Mutating a minibinder against an SCO family protein

The target is an SCO family protein from an Acidobacteriota bacterium.

Target sequence: MKNRLLRCAGGSLLLGMVLAGGCRPAHEWRGEVVDPPAAVDLAGTNWDGEPFRLGDLEGKVTVLFFGYTYCPDVCPFTLARMKELYGRLGERAEEVAVVFVSVDPRRDSVAKLASYVPNFDRRFYGLHLDPAQLDSAKEGFDLTIQYGQPKDGPGTDSYYYVDHTGSLFVIDRQGRLRLRFPPNSSADELLPDVEALLAG

Starting binder sequence: EAEVIGANEDDVRLYRYREGDETKYELEAGGETYRATKDETSSDNFTKFTARNRDDGEAEQLVVIRDKRTGDLTIIPIENYPPLLQ

Co-folded model of the target and the binder:
Amino acid sequence: MKNRLLRCAGGSLLLGMVLAGGCRPAHEWRGEVVDPPAAVDLAGTNWDGEPFRLGDLEGKVTVLFFGYTYCPDVCPFTLARMKELYGRLGERAEEVAVVFVSVDPRRDSVAKLASYVPNFDRRFYGLHLDPAQLDSAKEGFDLTIQYGQPKDGPGTDSYYYVDHTGSLFVIDRQGRLRLRFPPNSSADELLPDVEALLAG
Amino acid sequence: EAEVIGANEDDVRLYRYREGDETKYELEAGGETYRATKDETSSDNFTKFTARNRDDGEAEQLVVIRDKRTGDLTIIPIENYPPLLQ
């Protein structure tokens, strides 16, 4: 009749072991579930000049996405949505990291990122990756990146667009990729899943 | 009469007012007054404005992103905001 409490995540009970908070009903994920959860890594330089590695965020839930500073409107509104998510999280925002990763290392220097990312929230990471680090990220996150042709020819610092994977990647406290969301996902869509990962 | 429709912790205020049949916007930031124009590229949750403190080529220009739910403002100097390709 009652008691669908079959087991707690991650183990068997032995001798009636105490579980903090007890078992919960299964959460219904809004995002696309990555199954099995994938170990991911990424390294770069943050907009403040400090070296960064994804492992530095262990213990936090991370929302990570790829973009570039010459991306009209899509990237600024995504960062604005992350600022809204922080507002919704309140005190729990300290347990959530937001990571903007540039796919355009030629134009997105550390200095350029410093002029851009902190305008949204100074707690956000904004990463410059060298070409080898970017190649590693492309493999680790299964990214597609295509660079448009510059007006002044290849290898110049002209205007160009970059076509790239726009997904939001959600990484749990253990550094495992758990969810993907479409690029324009709202704070309302993200919040329940982020809170579930914070809880568990 | 002007209505405050946005603010942030840096003592920035965004006003909306009417002049005849037209709705107008004004930003006060850093002791300066900027005339603001609502941009058509706003999203469902955000309104974007371009604000300028003068009408000539020496204008300081800001991009203003307003959260429609809270009125919170994000201010970005226009030189740091992505340009549109022509």

Every structure here is a computed model, and every binding outcome is a prediction, not a measurement.

The binder's F46, on a strand, rests against the target's helical F77, A80 and R81. If F46L were the only change, would binding remain the same? Yes, it is predicted to stay about level. Leucine retains only A80, but a new hydrogen bond from binder N45 to target E84 may compensate. The starting binder remains the parent sequence.

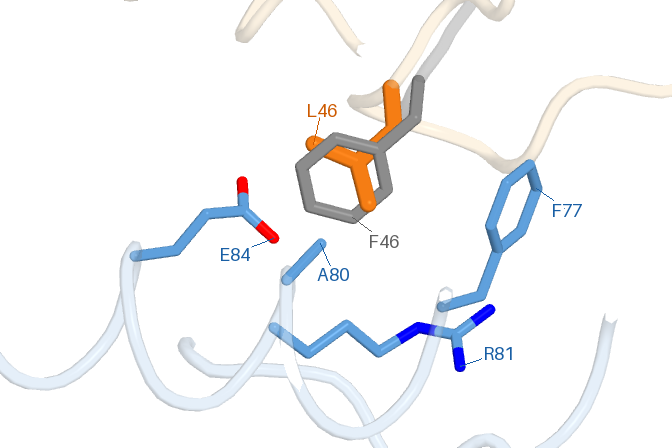
F46L is shown near target F77, A80, R81 and E84, with the old side chain gray, the new one orange and target residues blue. Only one of the repeated predictions is pictured each time, with dashes for its possible hydrogen bonds; a bond that most other predictions lack is treated as absent in the text.

In the binder's loops, R69 forms a salt bridge with target E84, and N80 hydrogen-bonds to the backbone of target S115. Which way does affinity move with R69D and N80Y? Downward, by prediction. D69 puts a negative charge beside E84, while Y80 loses the hydrogen bond and lies against target K112 and S115. Either could be responsible, and neither is kept.

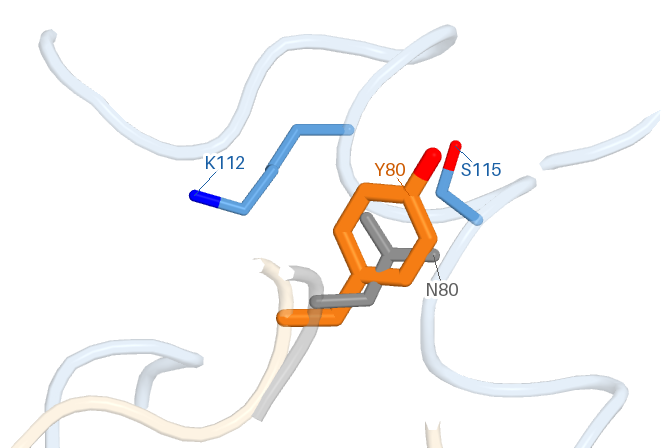
N80Y is shown with target K112 and S115.

Binder R69 also sits near the target's positive R88, while binder Q86 grazes target K151. What's the likely effect of R69Y with Q86S? No real change is predicted, so the parent sequence stands. Y69 makes no lasting contact and S86 still grazes K151. Relief from R88's repulsion may offset the lost salt bridge.

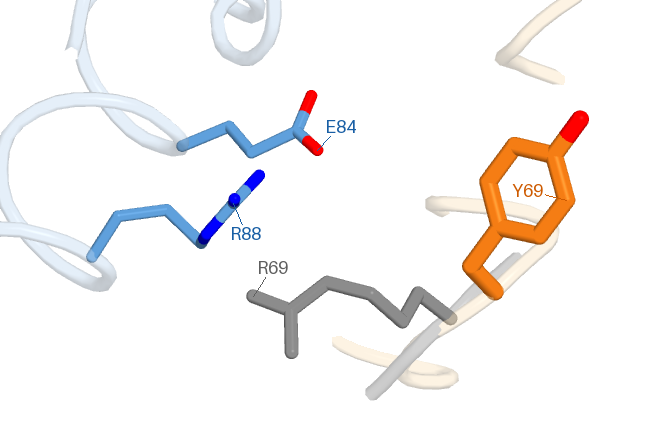
R69Y is shown with target E84 and R88.

The binder's loop residue S43 only brushes target F77. How would S43A, together with R69S at the E84 bridge, change the interaction? It is expected to change little, and neither mutation is kept. A43 settles against F77 and S69 scarcely reaches E84, again suggesting that this bridge is dispensable.

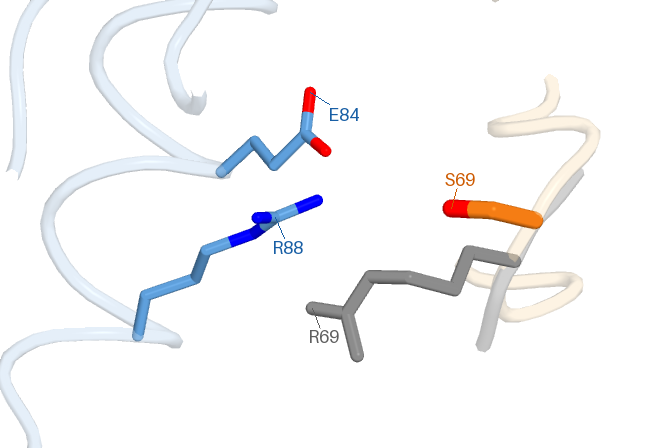
R69S is shown with target E84 and R88.

The binder's loop residue T41 hydrogen-bonds to target D73. True or false: T41S, with R69Y replacing the bridging arginine, strengthens binding. False; predicted binding is essentially unchanged. Serine's hydroxyl preserves the bond, and Y69 again finds no steady partner. The parent sequence stays.

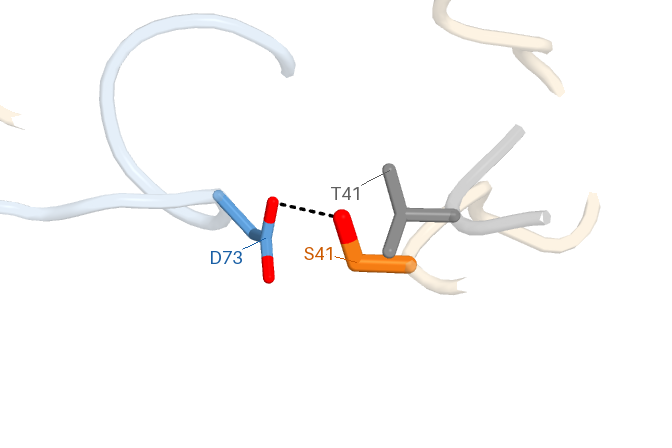
T41S is shown with target D73.

Binder I76, on a strand, nestles against the target's helical N119 and F120. If I76K were the only difference, would binding remain the same? No, it is predicted to fall sharply, and the mutation is dropped. The binder cannot be placed reliably, so its contacts are unknown, but burying a charge against phenylalanine is plausibly costly.

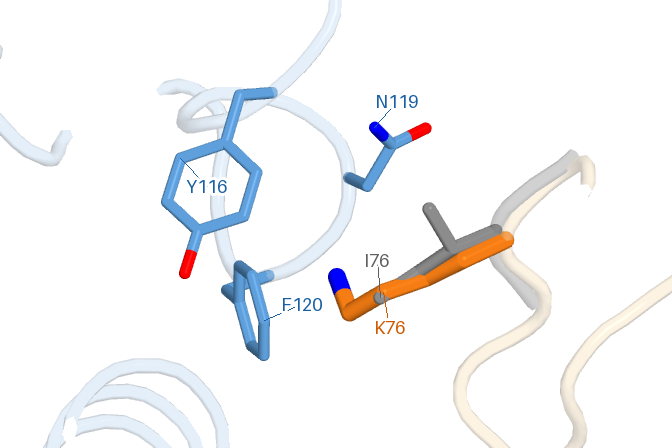
I76K is overlaid on the parent's pose beside target Y116, N119 and F120.

On one binder strand, I65 touches target F77 and D67 lies near the like-charged target E84. Where does affinity go with I65V and D67M? Steeply downward, in the prediction, so both are discarded. No trustworthy pose emerges. Shorter valine may leave a gap, or methionine may suit its polar surroundings poorly.

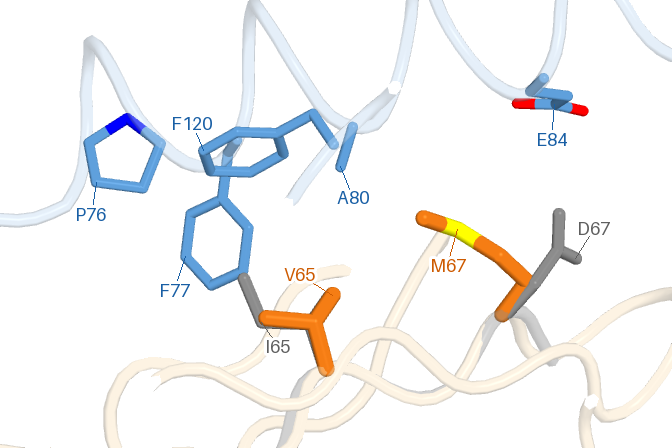
I65V and D67M are overlaid on the parent's pose beside target P76, F77, A80, E84 and F120.

What's the likely effect of S43D, at the binder serine that brushes target F77? A gain in binding is predicted. D43 lies against F77 and forms a salt bridge with target R81. Since alanine also reached F77 in a design that gained nothing, the charge is the likelier cause. S43D joins the parent sequence.

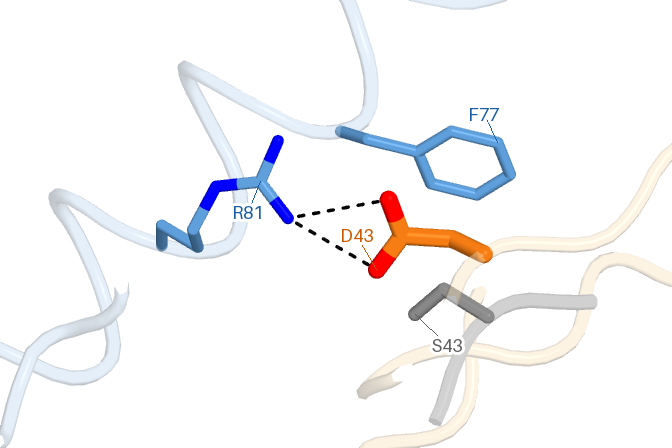
S43D is shown with target F77 and R81.

Binder D43 and F46 now both contact target F77 and R81, and F46 also covers A80. How would D43E with F46I change the interaction? It is predicted to weaken greatly, and both are dropped. E43 preserves its contacts, whereas I46 holds only F77, and binder P82 loses target Y116. Lost aromatic packing is a reasonable suspect, though leucine was tolerated earlier, so isoleucine's branching or the longer glutamate may matter.

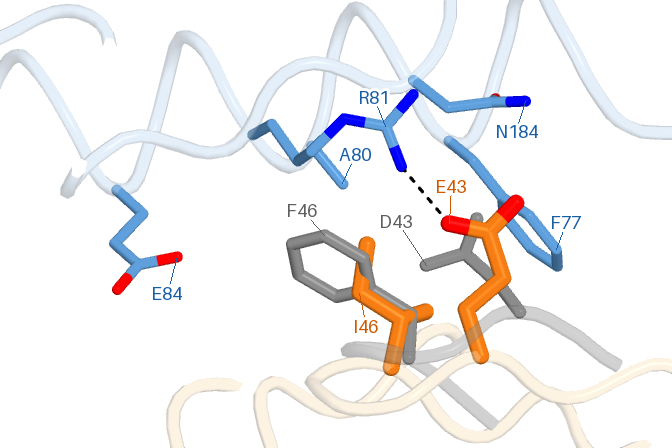
D43E and F46I are shown with target F77, A80, R81, E84 and N184.

Binder D67 still faces the negative target E84. True or false: D67R strengthens binding. False; predicted binding is far weaker, and the parent sequence stands. There is no dependable pose to explain why. Arginine may be too bulky here, or be repelled by target K83.

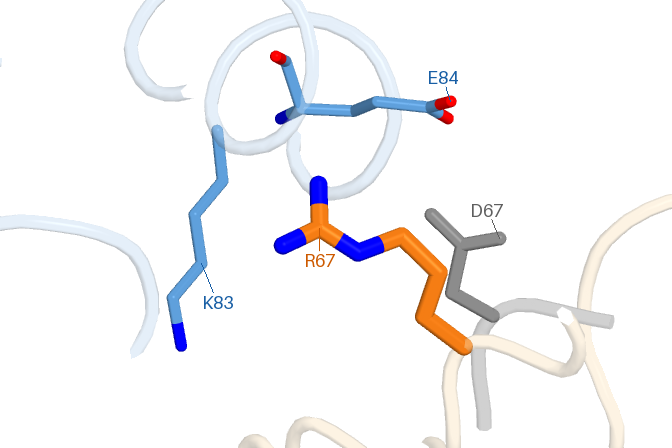
D67R is shown with target K83 and E84.

The binder's loop residue N45 skims target R81 and S186, while D67 remains beside E84. If N45D and D67N were the only differences, would binding remain the same? No, it is predicted to increase. D45 forms a salt bridge with R81, and N67 replaces repulsion with a hydrogen bond to E84. Both adjust charge while preserving size, and either may contribute. Both enter the parent sequence.

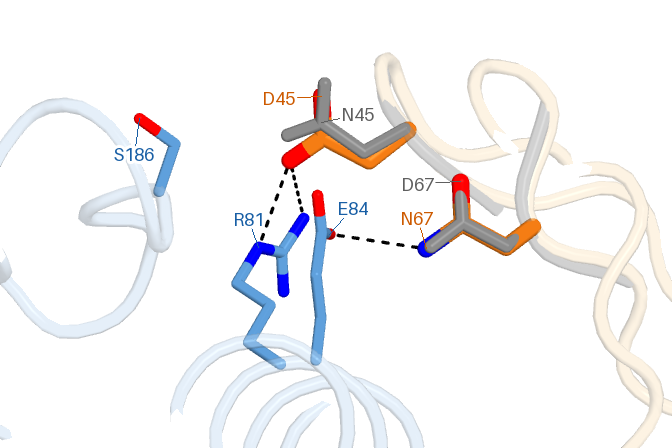
N45D and D67N are shown with target R81, E84 and S186.

Binder D45 pairs with target R81, next to F46 on the target's F77, A80 and R81. Which way does affinity move with D45Y and F46M? Downward, as modeled, so neither is kept. Methionine retains phenylalanine's partners, but Y45 exchanges the salt bridge for contact with target S186, which is the more evident cost.

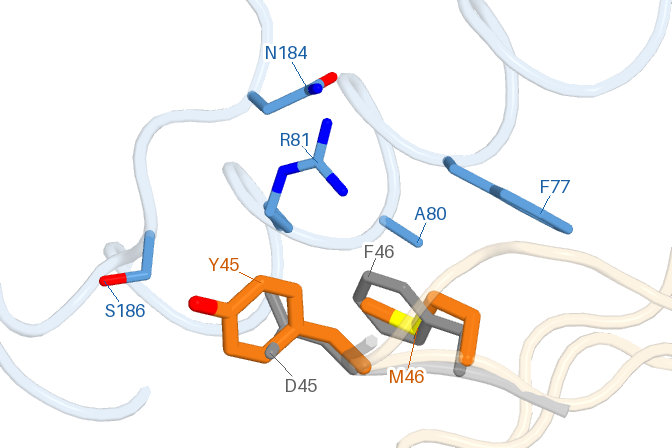
D45Y and F46M are shown with target F77, A80, R81, N184 and S186.

Binder T41 now only grazes target D73, while the binder's strand residue K48 forms a salt bridge with it. What's the likely effect of T41V with K48L? Stronger binding is predicted. V41 fits against target D73 and F77, L48 has no stable target contact, and binder I65 gains target F120. Added nonpolar packing may outweigh the lost bridge, though neither mutation can be credited alone. Both carry forward.

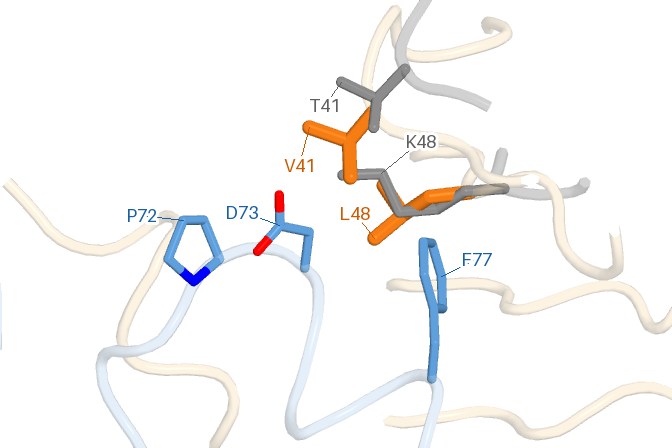
T41V and K48L are shown with target P72, D73 and F77.

Binder D45 and N67 engage target R81 and E84, respectively. How would D45T with N67D change the interaction? They are expected to weaken it, and are not kept. T45 loses the salt bridge and hardly reaches E84, while D67 restores the like-charge pairing. Both changes plausibly hurt.

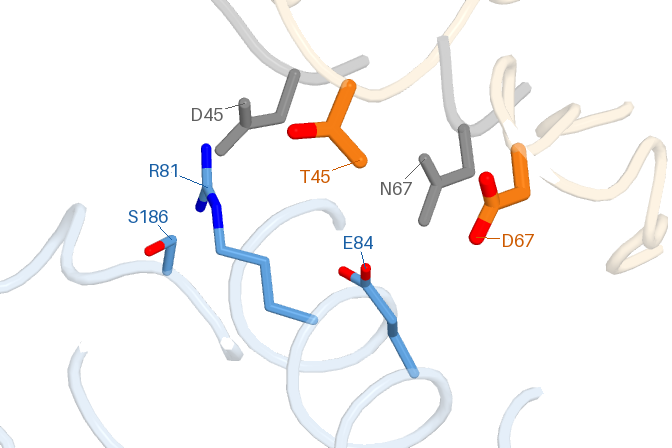
D45T and N67D are shown with target R81, E84 and S186.

Binder P83 lies against the target's loop residues Y70 and P72, and D45 still bridges to R81. True or false: D45Q with P83Y strengthens binding. False; computed binding weakens, and the parent sequence stays. Q45 hydrogen-bonds to target R81 and the N184 backbone, while Y83 trades target Y70 for Y159. These contacts may not repay the loss of a charge pair or of proline's rigidity.

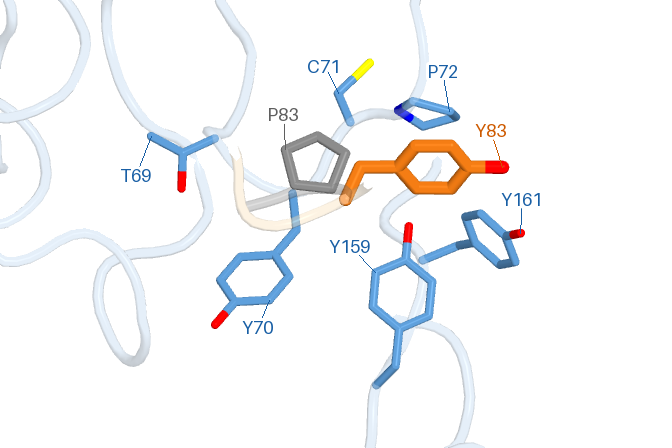
P83Y is shown with target T69, Y70, C71, P72, Y159 and Y161.

Binder T47, on a strand, has no consistent target contact. If T47S were the only difference, would binding remain the same? Yes, approximately, according to the prediction, and it is not kept. Serine likewise makes no steady contact, and new contacts between binder Y81 and target P72 bring no evident benefit.

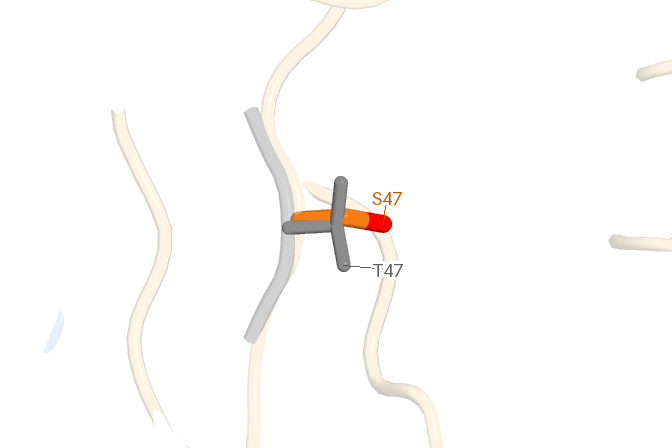
T47S is shown with no target residue close enough to draw.

The binder's loop residue Y81 leans on target P76 and Y116. Which way does affinity move with Y81F? Predicted affinity stays about put, so tyrosine remains. F81 keeps P76 but not Y116, and binder P83 loses target Y70. The hydroxyl appears to add little.

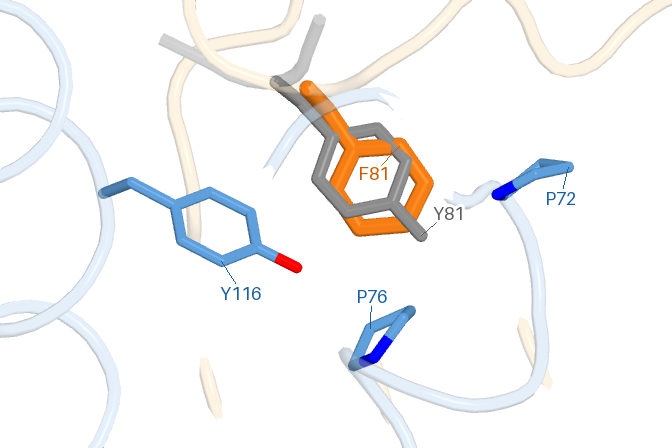
Y81F is shown with target P72, P76 and Y116.

The best design carries T41V, S43D, N45D, K48L and D67N. It is predicted to bind far better than the starting binder, with a confidently modeled interface.

Final sequence: EAEVIGANEDDVRLYRYREGDETKYELEAGGETYRATKDEVSDDDFTLFTARNRDDGEAEQLVVIRNKRTGDLTIIPIENYPPLLQ

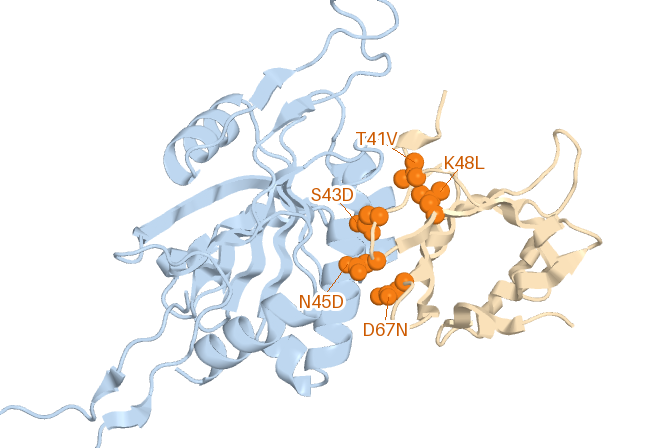
The final complex shows the target in pale blue, the binder in pale orange and the mutated side chains as orange spheres.

For this target, the predictions favor nonpolar packing on its helices: binder V41, F46 and I65 around target F77, and binder I65 and I76 against target F120. Around that patch, they favor aspartates at binder positions 43 and 45 for target R81, and a compact, neutral asparagine at 67 for target E84. The best design also retains D72 and T74 for target K83, and Y81, P82 and P83 against the target surface around Y70, P76 and Y116.

Binder position 69 tolerates serine or tyrosine, and 81 accepts phenylalanine. The predictions argue against lysine at 76 and arginine at 67. With less certainty, because the mutations came in pairs, they also discourage methionine or aspartate at 67, isoleucine at 46, aspartate at 69 and losing the negative charge at 45.